Researcher: The target is a YtkA-like domain-containing protein from Gemmataceae: MSRVLWSILSIAAIALTGCGSGPKLHPLSGKVLFNDAPVAPKDGEIAFVEFTADKGAGNTSAHLPRGTIGPDGTYTVSTNNQPGIEAGAWTVRVVYNKPDEAGLKKSAYAPPLSLIAAKYSDFGASGFKVTAGPDAPKAPDFKVSSK

The starting design is a 94-residue minibinder: MSEYERYKSVLEELKKAEGSDIKEKRKVFKEMLRKAAKMLLDDNLDADLREIFGYNIQYNAGMSKVVDEISDEQLKERYRDAIKFLEKFVEALQ

A model of the two together, with the target as the first chain:
Amino acid sequence: MSRVLWSILSIAAIALTGCGSGPKLHPLSGKVLFNDAPVAPKDGEIAFVEFTADKGAGNTSAHLPRGTIGPDGTYTVSTNNQPGIEAGAWTVRVVYNKPDEAGLKKSAYAPPLSLIAAKYSDFGASGFKVTAGPDAPKAPDFKVSSK
Amino acid sequence: MSEYERYKSVLEELKKAEGSDIKEKRKVFKEMLRKAAKMLLDDNLDADLREIFGYNIQYNAGMSKVVDEISDEQLKERYRDAIKFLEKFVEALQ
Repeated sequence: MSRVLWSILSIAAIALTGCGSGPKLHPLSGKVLFNDAPVAPKDGEIAFVEFTADKGAGNTSAHLPRGTIGPDGTYTVSTNNQPGIEAGAWTVRVVYNKPDEAGLKKSAYAPPLSLIAAKYSDFGASGFKVTAGPDAPKAPDFKVSSK
Repeated sequence: MSEYERYKSVLEELKKAEGSDIKEKRKVFKEMLRKAAKMLLDDNLDADLREIFGYNIQYNAGMSKVVDEISDEQLKERYRDAIKFLEKFVEALQ
């Protein structure tokens, strides 16, 4: 019971390469649009962007920077609770979920419902990329939809 | 306050009310689930912790919205299970 309750919807293995990355972090912020309007998470909804190193473009970082999307659709990136992101090329995914309240009334195991198409939450399928660094503090808008 | 201390505080509040009547347990459960969801969302924990426990953001947020509508029997079971999971999570933060 208990271990299954906490194990819903994990994204499997990211190939990580080691420790040796310098910790210099640069500011990065941006905006996410859902159906051409800023994402505005309601109570209980969870929205964030997540980054993984674009290894094909030479980025060897093992970190997964993330930015929680606020009520105006904007996010600011952090890495391991420190503001900013390492310089380099990054592939991005967007998560935007709501709770399955009807399911949760029946079972503690009801997984959340995605408000956006699955491709946007998959690093390999999202189509989102960004280059971070001292001269690039603002990401392009990421546009997501239910389809 | 460290991540460990914040999550341990939530665990201690749940344990403090464990012997309380069902109305008080329901109130405490709802409050602690909302608090935990916000802390998990804000903290951007290490990838290891997120894979094991980080998706608990969705659970804590969603569960907090249904606490007033589930049966007393479901509440008792979920309350007990939340303490068990949080004990393991707090231990992992040490």

How does it sit?

Modeller: The structures are predicted, and every verdict on binding is computed from them, not measured. The binder's third helix lies across the target's Ile46, Asn97, Pro112 and the stretch from Glu101 to Ala108, which its fourth helix also touches. Its second helix and the following loop meet the target's Asp43, Thr68, Ser78 and Asn81.

Researcher: The first step is L41Y+Y55T. Binder Leu41, in the second helix, packs against target Thr68 and hydrogen-bonds to it through the backbone; Tyr55, in the third, has no steady contact. Does the binder attach better?

Modeller: No, it is predicted to attach less well. The binder shifts, and Tyr41 leaves Thr68 for the target's Pro41 and Lys42, while Thr55 makes no lasting contact. The ring may be too bulky for leucine's place.

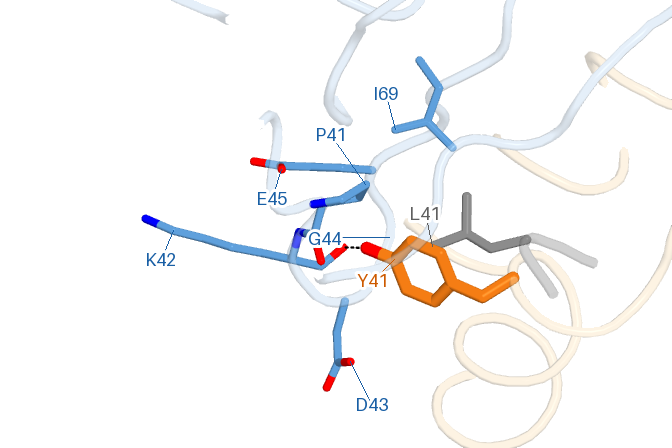
L41Y near target Pro41 and Lys42, with the old side chain gray, the new one orange and target residues blue. Throughout, dashed lines are the polar contacts of just the one model drawn; some don't hold up in repeat predictions, and the text doesn't count them.

Researcher: Consider L45Q+M63F. The binder's loop residue Leu45 grazes target Asn81, and Met63, in the third helix, rests on target Ala108. Worth it?

Modeller: Probably not; binding is predicted to fall. Gln45 hydrogen-bonds to the target's Thr68 and Asn81, and Phe63 meets its Pro99 and Leu104. But the pose moves and binder Gln58 leaves target Pro112, which may offset those gains.

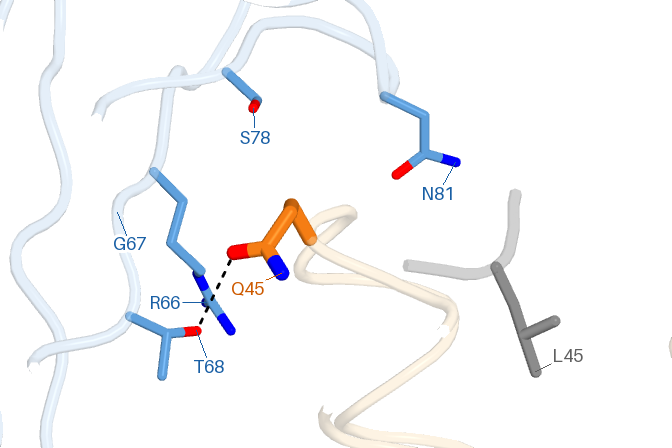
L45Q with target Thr68, Ser78 and Asn81.

Researcher: Binder Arg34, in the second helix, forms a salt bridge with target Asp43, and Glu69, in the third, with target Lys105. Does R34E+E69R enhance binding?

Modeller: No, predicted binding is greatly diminished, and no reliable pose emerges. Each reversal would put like charges together, a plausible cause, though their shares cannot be separated.

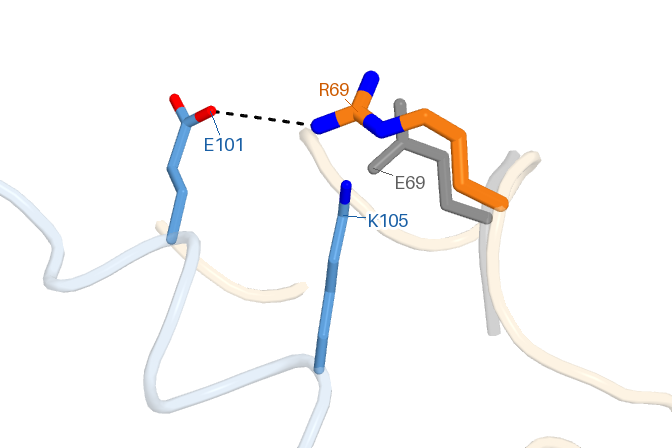
E69R with target Glu101 and Lys105.

Researcher: L41T+N44Q changes the binder's contact with target Thr68 and its loop residue Asn44, which hydrogen-bonds to target Ser78 and Asn81. Is it likely stickier?

Modeller: No, likely less sticky in the model. Neither new residue holds a contact, and the shifted binder loses Arg50's salt bridge to target Glu50. This corner may depend on side-chain shape and length.

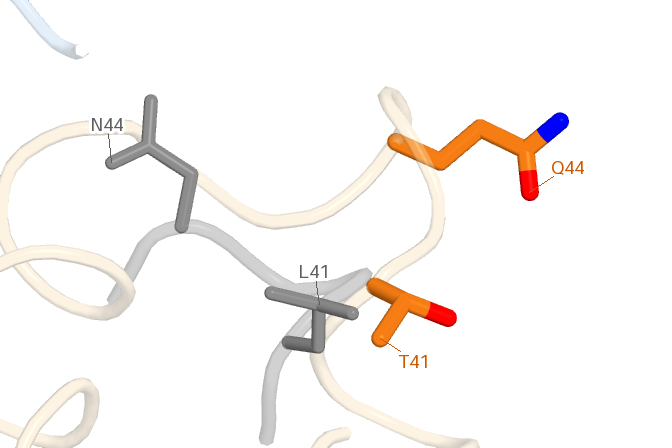
N44Q and L41T, with no target residue close enough to draw.

Researcher: Binder Ile52, in the third helix, has no steady target contact, and Ile70, in the next loop, brushes target Leu104 and Lys105. Is I52L+I70Y beneficial, detrimental or neutral?

Modeller: Strongly detrimental, by prediction, with no dependable pose. The old contacts don't explain it; the binder's own packing may be disturbed.

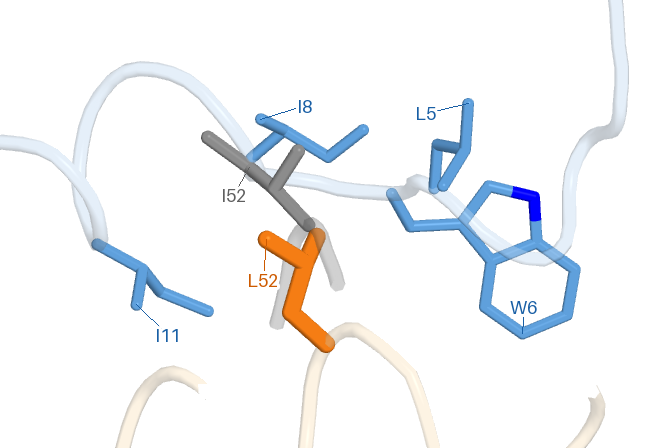
I52L with target Leu5, Trp6, Ile8 and Ile11.

Researcher: Binder Phe53, in the third helix, has no lasting contact either. How does F53Q affect the favourability of binding?

Modeller: It goes up in the prediction, making this the best design so far. Gln53 only grazes target Arg66, but the pose adjusts: the binder's Arg50, Lys65 and Phe85 now pack against the target's Leu64, Pro99 and Tyr109, respectively. The benefit seems indirect, perhaps from removing the bulky ring.

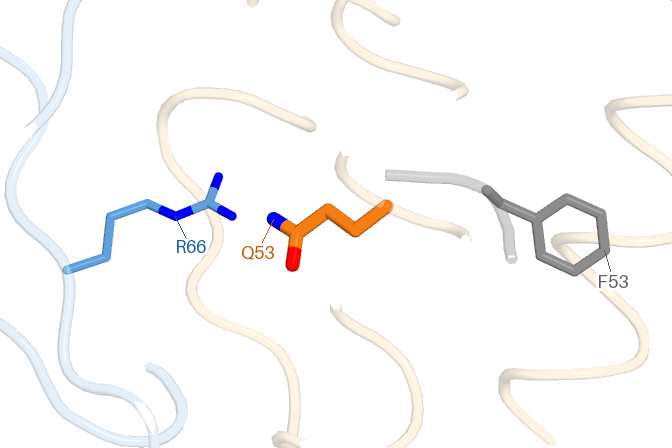
F53Q with target Arg66.

Researcher: With Gln53 kept, take L40Q+N44K. Binder Leu40, in the second helix, skims target Arg66, and Asn44 bonds to target Ser78 and Asn81. Does it attach better?

Modeller: No, it is predicted to attach about as before, so neither edit stays. Gln40 has no steady partner, and Lys44 merely leans on Asn81. In the shifted pose, binder Asp43 hydrogen-bonds to target Thr68, possibly compensating.

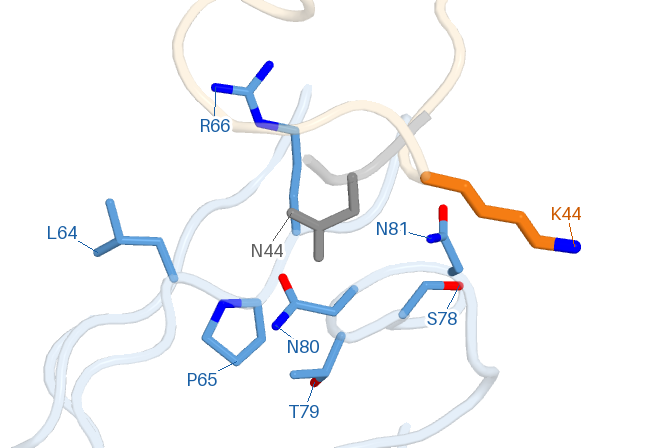
N44K with target Ser78, Asn80 and Asn81.

Researcher: Binder Glu3, in the first helix, hydrogen-bonds to target Asn81, and Phe85, in the fourth, lies against target Tyr109. Is E3W+F85Y worth it?

Modeller: Probably not; a large fall in binding is predicted. Trp3 finds no partner, and Tyr85 meets the target's Leu5 and Leu9 instead. Losing the polar bond, the ring pairing or both could be responsible.

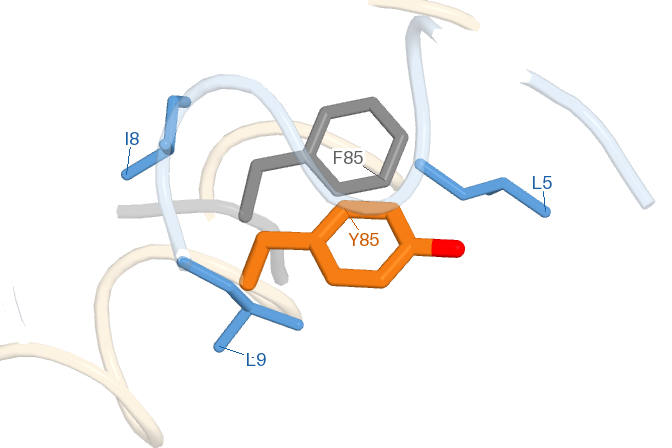
F85Y with target Leu5, Ile8 and Leu9.

Researcher: Binder Asp42 ends the second helix, just reaching target Thr68 and Asn81. Does D42S enhance binding?

Modeller: No, predicted binding is essentially unaltered, and Asp42 stays. Ser42 holds no contact. The binder shifts, trading bonds from its Glu3, Arg34 and Leu41 for others from Leu45 and Gln58, so the lost bonds appear replaceable.

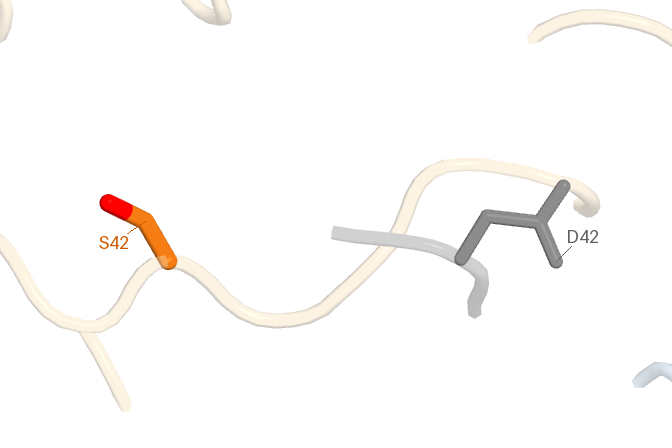
D42S, with no target residue within drawing range.

Researcher: Binder Gln74, in the fourth helix, hydrogen-bonds to the backbone of target Lys105. Is Q74T likely stickier?

Modeller: No, the model makes it far less sticky. Thr74 loses that bond, and binder Met63 and Lys65 come off target Ala108 and Pro99. Threonine is probably too short to reach, and its branched shape also suits helices less.

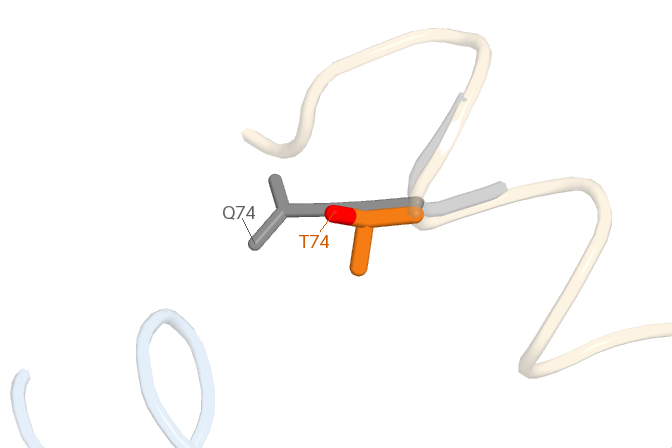
Q74T, with no target residue near enough to show.

Researcher: N44I replaces the binder asparagine that bonds to target Ser78 and Asn81. Which label fits?

Modeller: Detrimental, as predicted. Ile44 packs against both and keeps a backbone bond to Asn81, but the bond to Ser78 goes. Its hydrocarbon side chain cannot hydrogen-bond as the amide does, which probably matters against this polar loop.

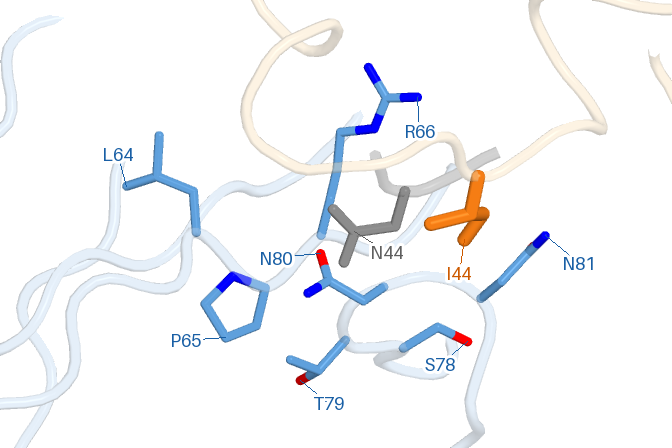
N44I with target Ser78, Asn80 and Asn81.

Researcher: Binder Gln53 lightly touches target Arg66. What does Q53K do to the favourability of binding?

Modeller: It is predicted to be unaffected, so Gln53 stays. Lys53 has no steady contact, and some nearby interactions lapse. That two flexible polar residues do about equally well suggests the earlier gain came from removing phenylalanine.

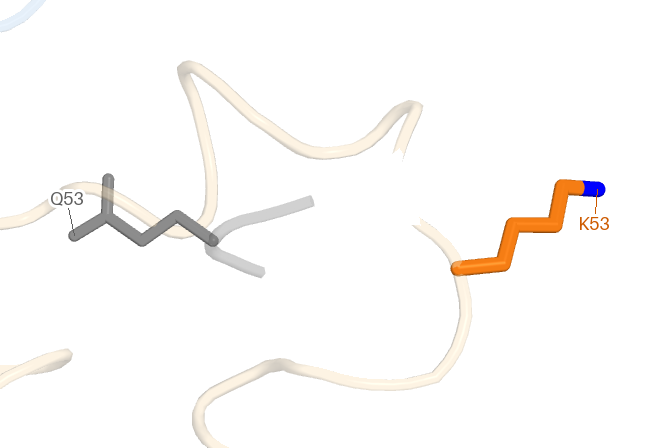
Q53K, with no target residue close enough to appear.

Researcher: Now L41T+M63F. Binder Leu41 touches target Ile46 and Thr68, and Met63 touches target Ala108. Does it attach better?

Modeller: No, it is predicted to attach far less well. Thr41 keeps Thr68 but loses Ile46, while Phe63 covers Ala108 and target Leu104. The pose moves, parting binder Phe85 from target Tyr109. Poorer fit is plausible, but neither edit appears alone in any step.

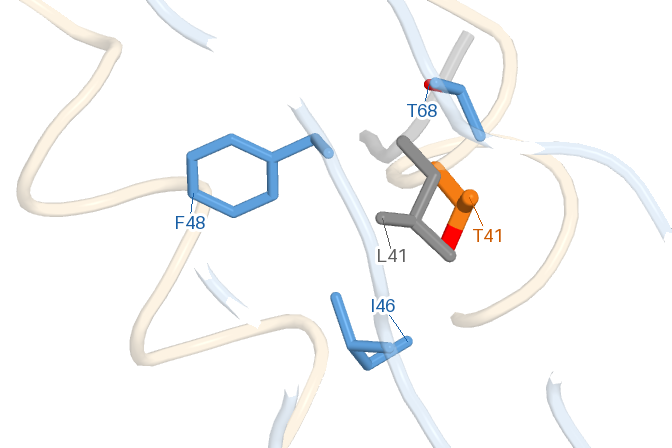
L41T with target Ile46, Phe48 and Thr68.

Researcher: Binder Arg50, in the third helix, pairs with target Glu50 and bonds to target Leu64's backbone, though it lies near target Arg66's like charge. Arg78, in the fourth, bonds to target Leu104's backbone and touches Ala108. Is R50M+R78K worth it?

Modeller: Probably not; weaker binding is expected. Met50 keeps only packing against Leu64. Lys78 bonds to the backbone of target Leu104 and Ser107 but leaves Ala108. The lost salt bridge and packing may outweigh any relief from repulsion.

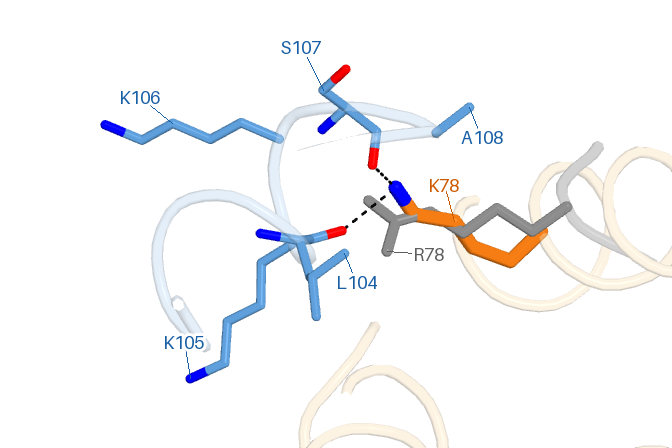
R78K with target Leu104, Ser107 and Ala108.

Researcher: E3D+N44S shortens binder residues that both hydrogen-bond to target Asn81. Is binding enhanced?

Modeller: No, it is diminished in the model. Asp3 loses contact, Ser44 hardly reaches Asn81, and the shifted binder gives up Arg50's salt bridge. Being polar is apparently not enough without the reach.

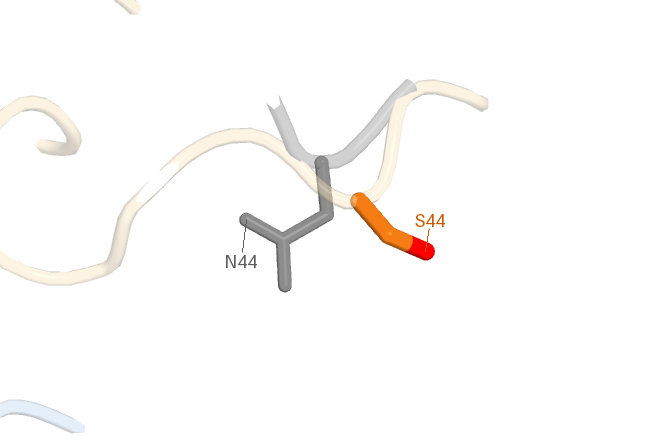
N44S, with no target residue close enough to draw.

Researcher: In the binder's third helix, Tyr55 grazes target Tyr109 and Gln58 packs against target Pro112. Is Y55F+Q58Y likely stickier?

Modeller: Yes, it is predicted to be stickier and becomes the best design so far. Phe55 still only grazes Tyr109. Tyr58 spans the target's Ile46, Asn97 and Pro112 and hydrogen-bonds to Asn97, while binder Tyr59 gains Tyr109. A ring with a polar tip plausibly suits this mixed surface, though Phe55 may contribute.

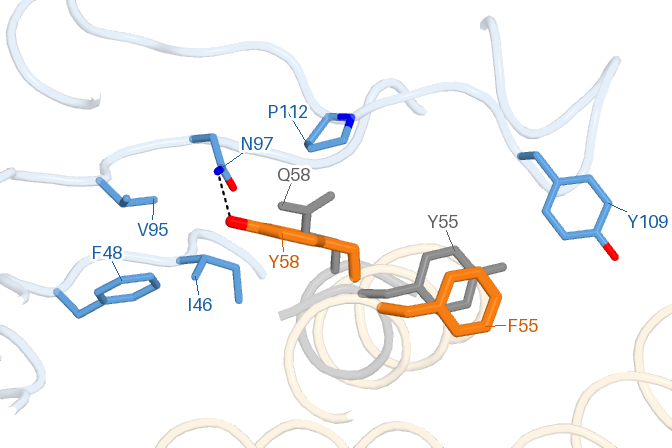
Q58Y and Y55F with target Ile46, Asn97, Tyr109 and Pro112.

Researcher: Building on that, take D42N+I57L. Binder Asp42 brushes target Thr68 and Asn81, and Ile57, in the third helix, rests on target Ile46. Which label?

Modeller: Beneficial, by prediction, and both edits join the best design so far. Asn42 and Leu57 touch the same partners as before, and binder Leu41 leaves Ile46, so contacts don't explain the gain. Leucine's greater preference for helices might help.

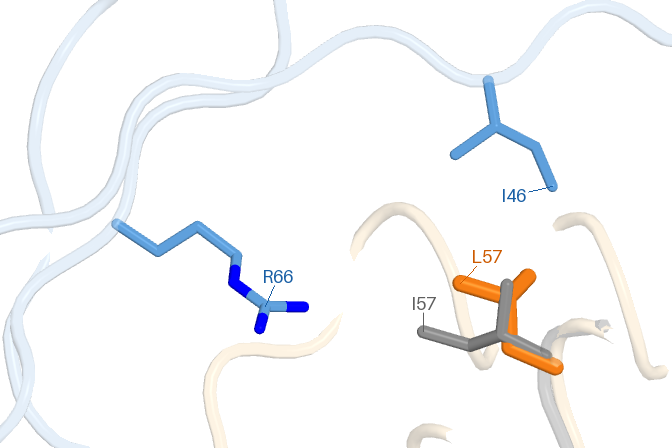
I57L with target Ile46 and Arg66.

Researcher: Binder Ala61, in the third helix, sits just within reach of target Ile46 and Pro99. How does A61K affect the favourability of binding?

Modeller: The computed favourability goes down sharply. Lys61 touches target Gly44 and forms a salt bridge with target Asp43, while binder Arg34 loses its own. The bridge merely changes hands, and the long side chain probably crowds a tight spot.

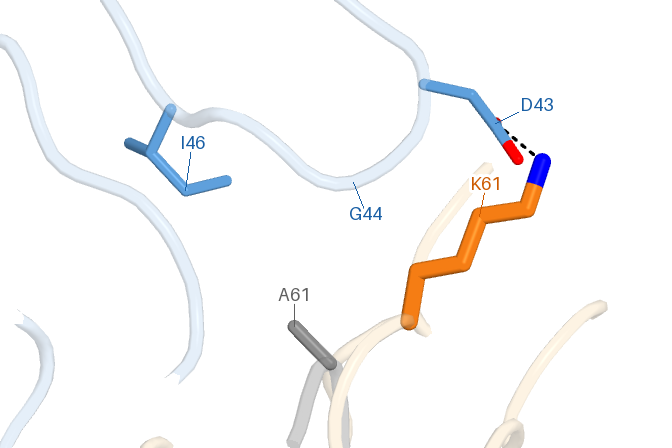
A61K with target Asp43, Gly44 and Ile46.

Researcher: Which design is best overall?

Modeller: The one carrying D42N+F53Q+Y55F+I57L+Q58Y. It is predicted to bind far better than the start, with a confidently modelled interface: MSEYERYKSVLEELKKAEGSDIKEKRKVFKEMLRKAAKMLLNDNLDADLREIQGFNLYYNAGMSKVVDEISDEQLKERYRDAIKFLEKFVEALQ

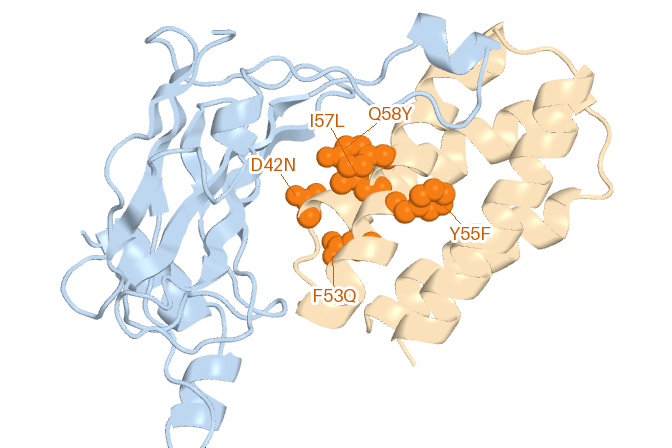
The final complex, with the target pale blue, the binder pale orange and side chains changed from the start as orange spheres.

Researcher: What does this target want from a binder?

Modeller: The predictions favor a third helix with leucine at 57 against target Ile46, tyrosine at 58 across the target's Ile46, Asn97 and Pro112, and a small residue at 61. The binder's Met63 and Val66 cover target Leu104, and its Tyr59 and Phe85 meet target Tyr109. Binder position 53 does better polar than as phenylalanine.

Around that, they favor polar side chains with the right reach: the binder's Gln74 and Arg78 for the backbone of target Lys105 and Leu104, and its Asn44 for the target's Ser78 to Asn81 loop, with Leu41 beside target Thr68. The binder's Arg34, Arg50 and Glu69 complement the target's Asp43, Glu50 and Lys105, although the evidence for keeping them comes from paired edits.

The predictions argue against reversing those charges, shortening the residue at 74, putting a hydrophobic one at 44 or lengthening the one at 61. An added contact is of doubtful value when it displaces those already there.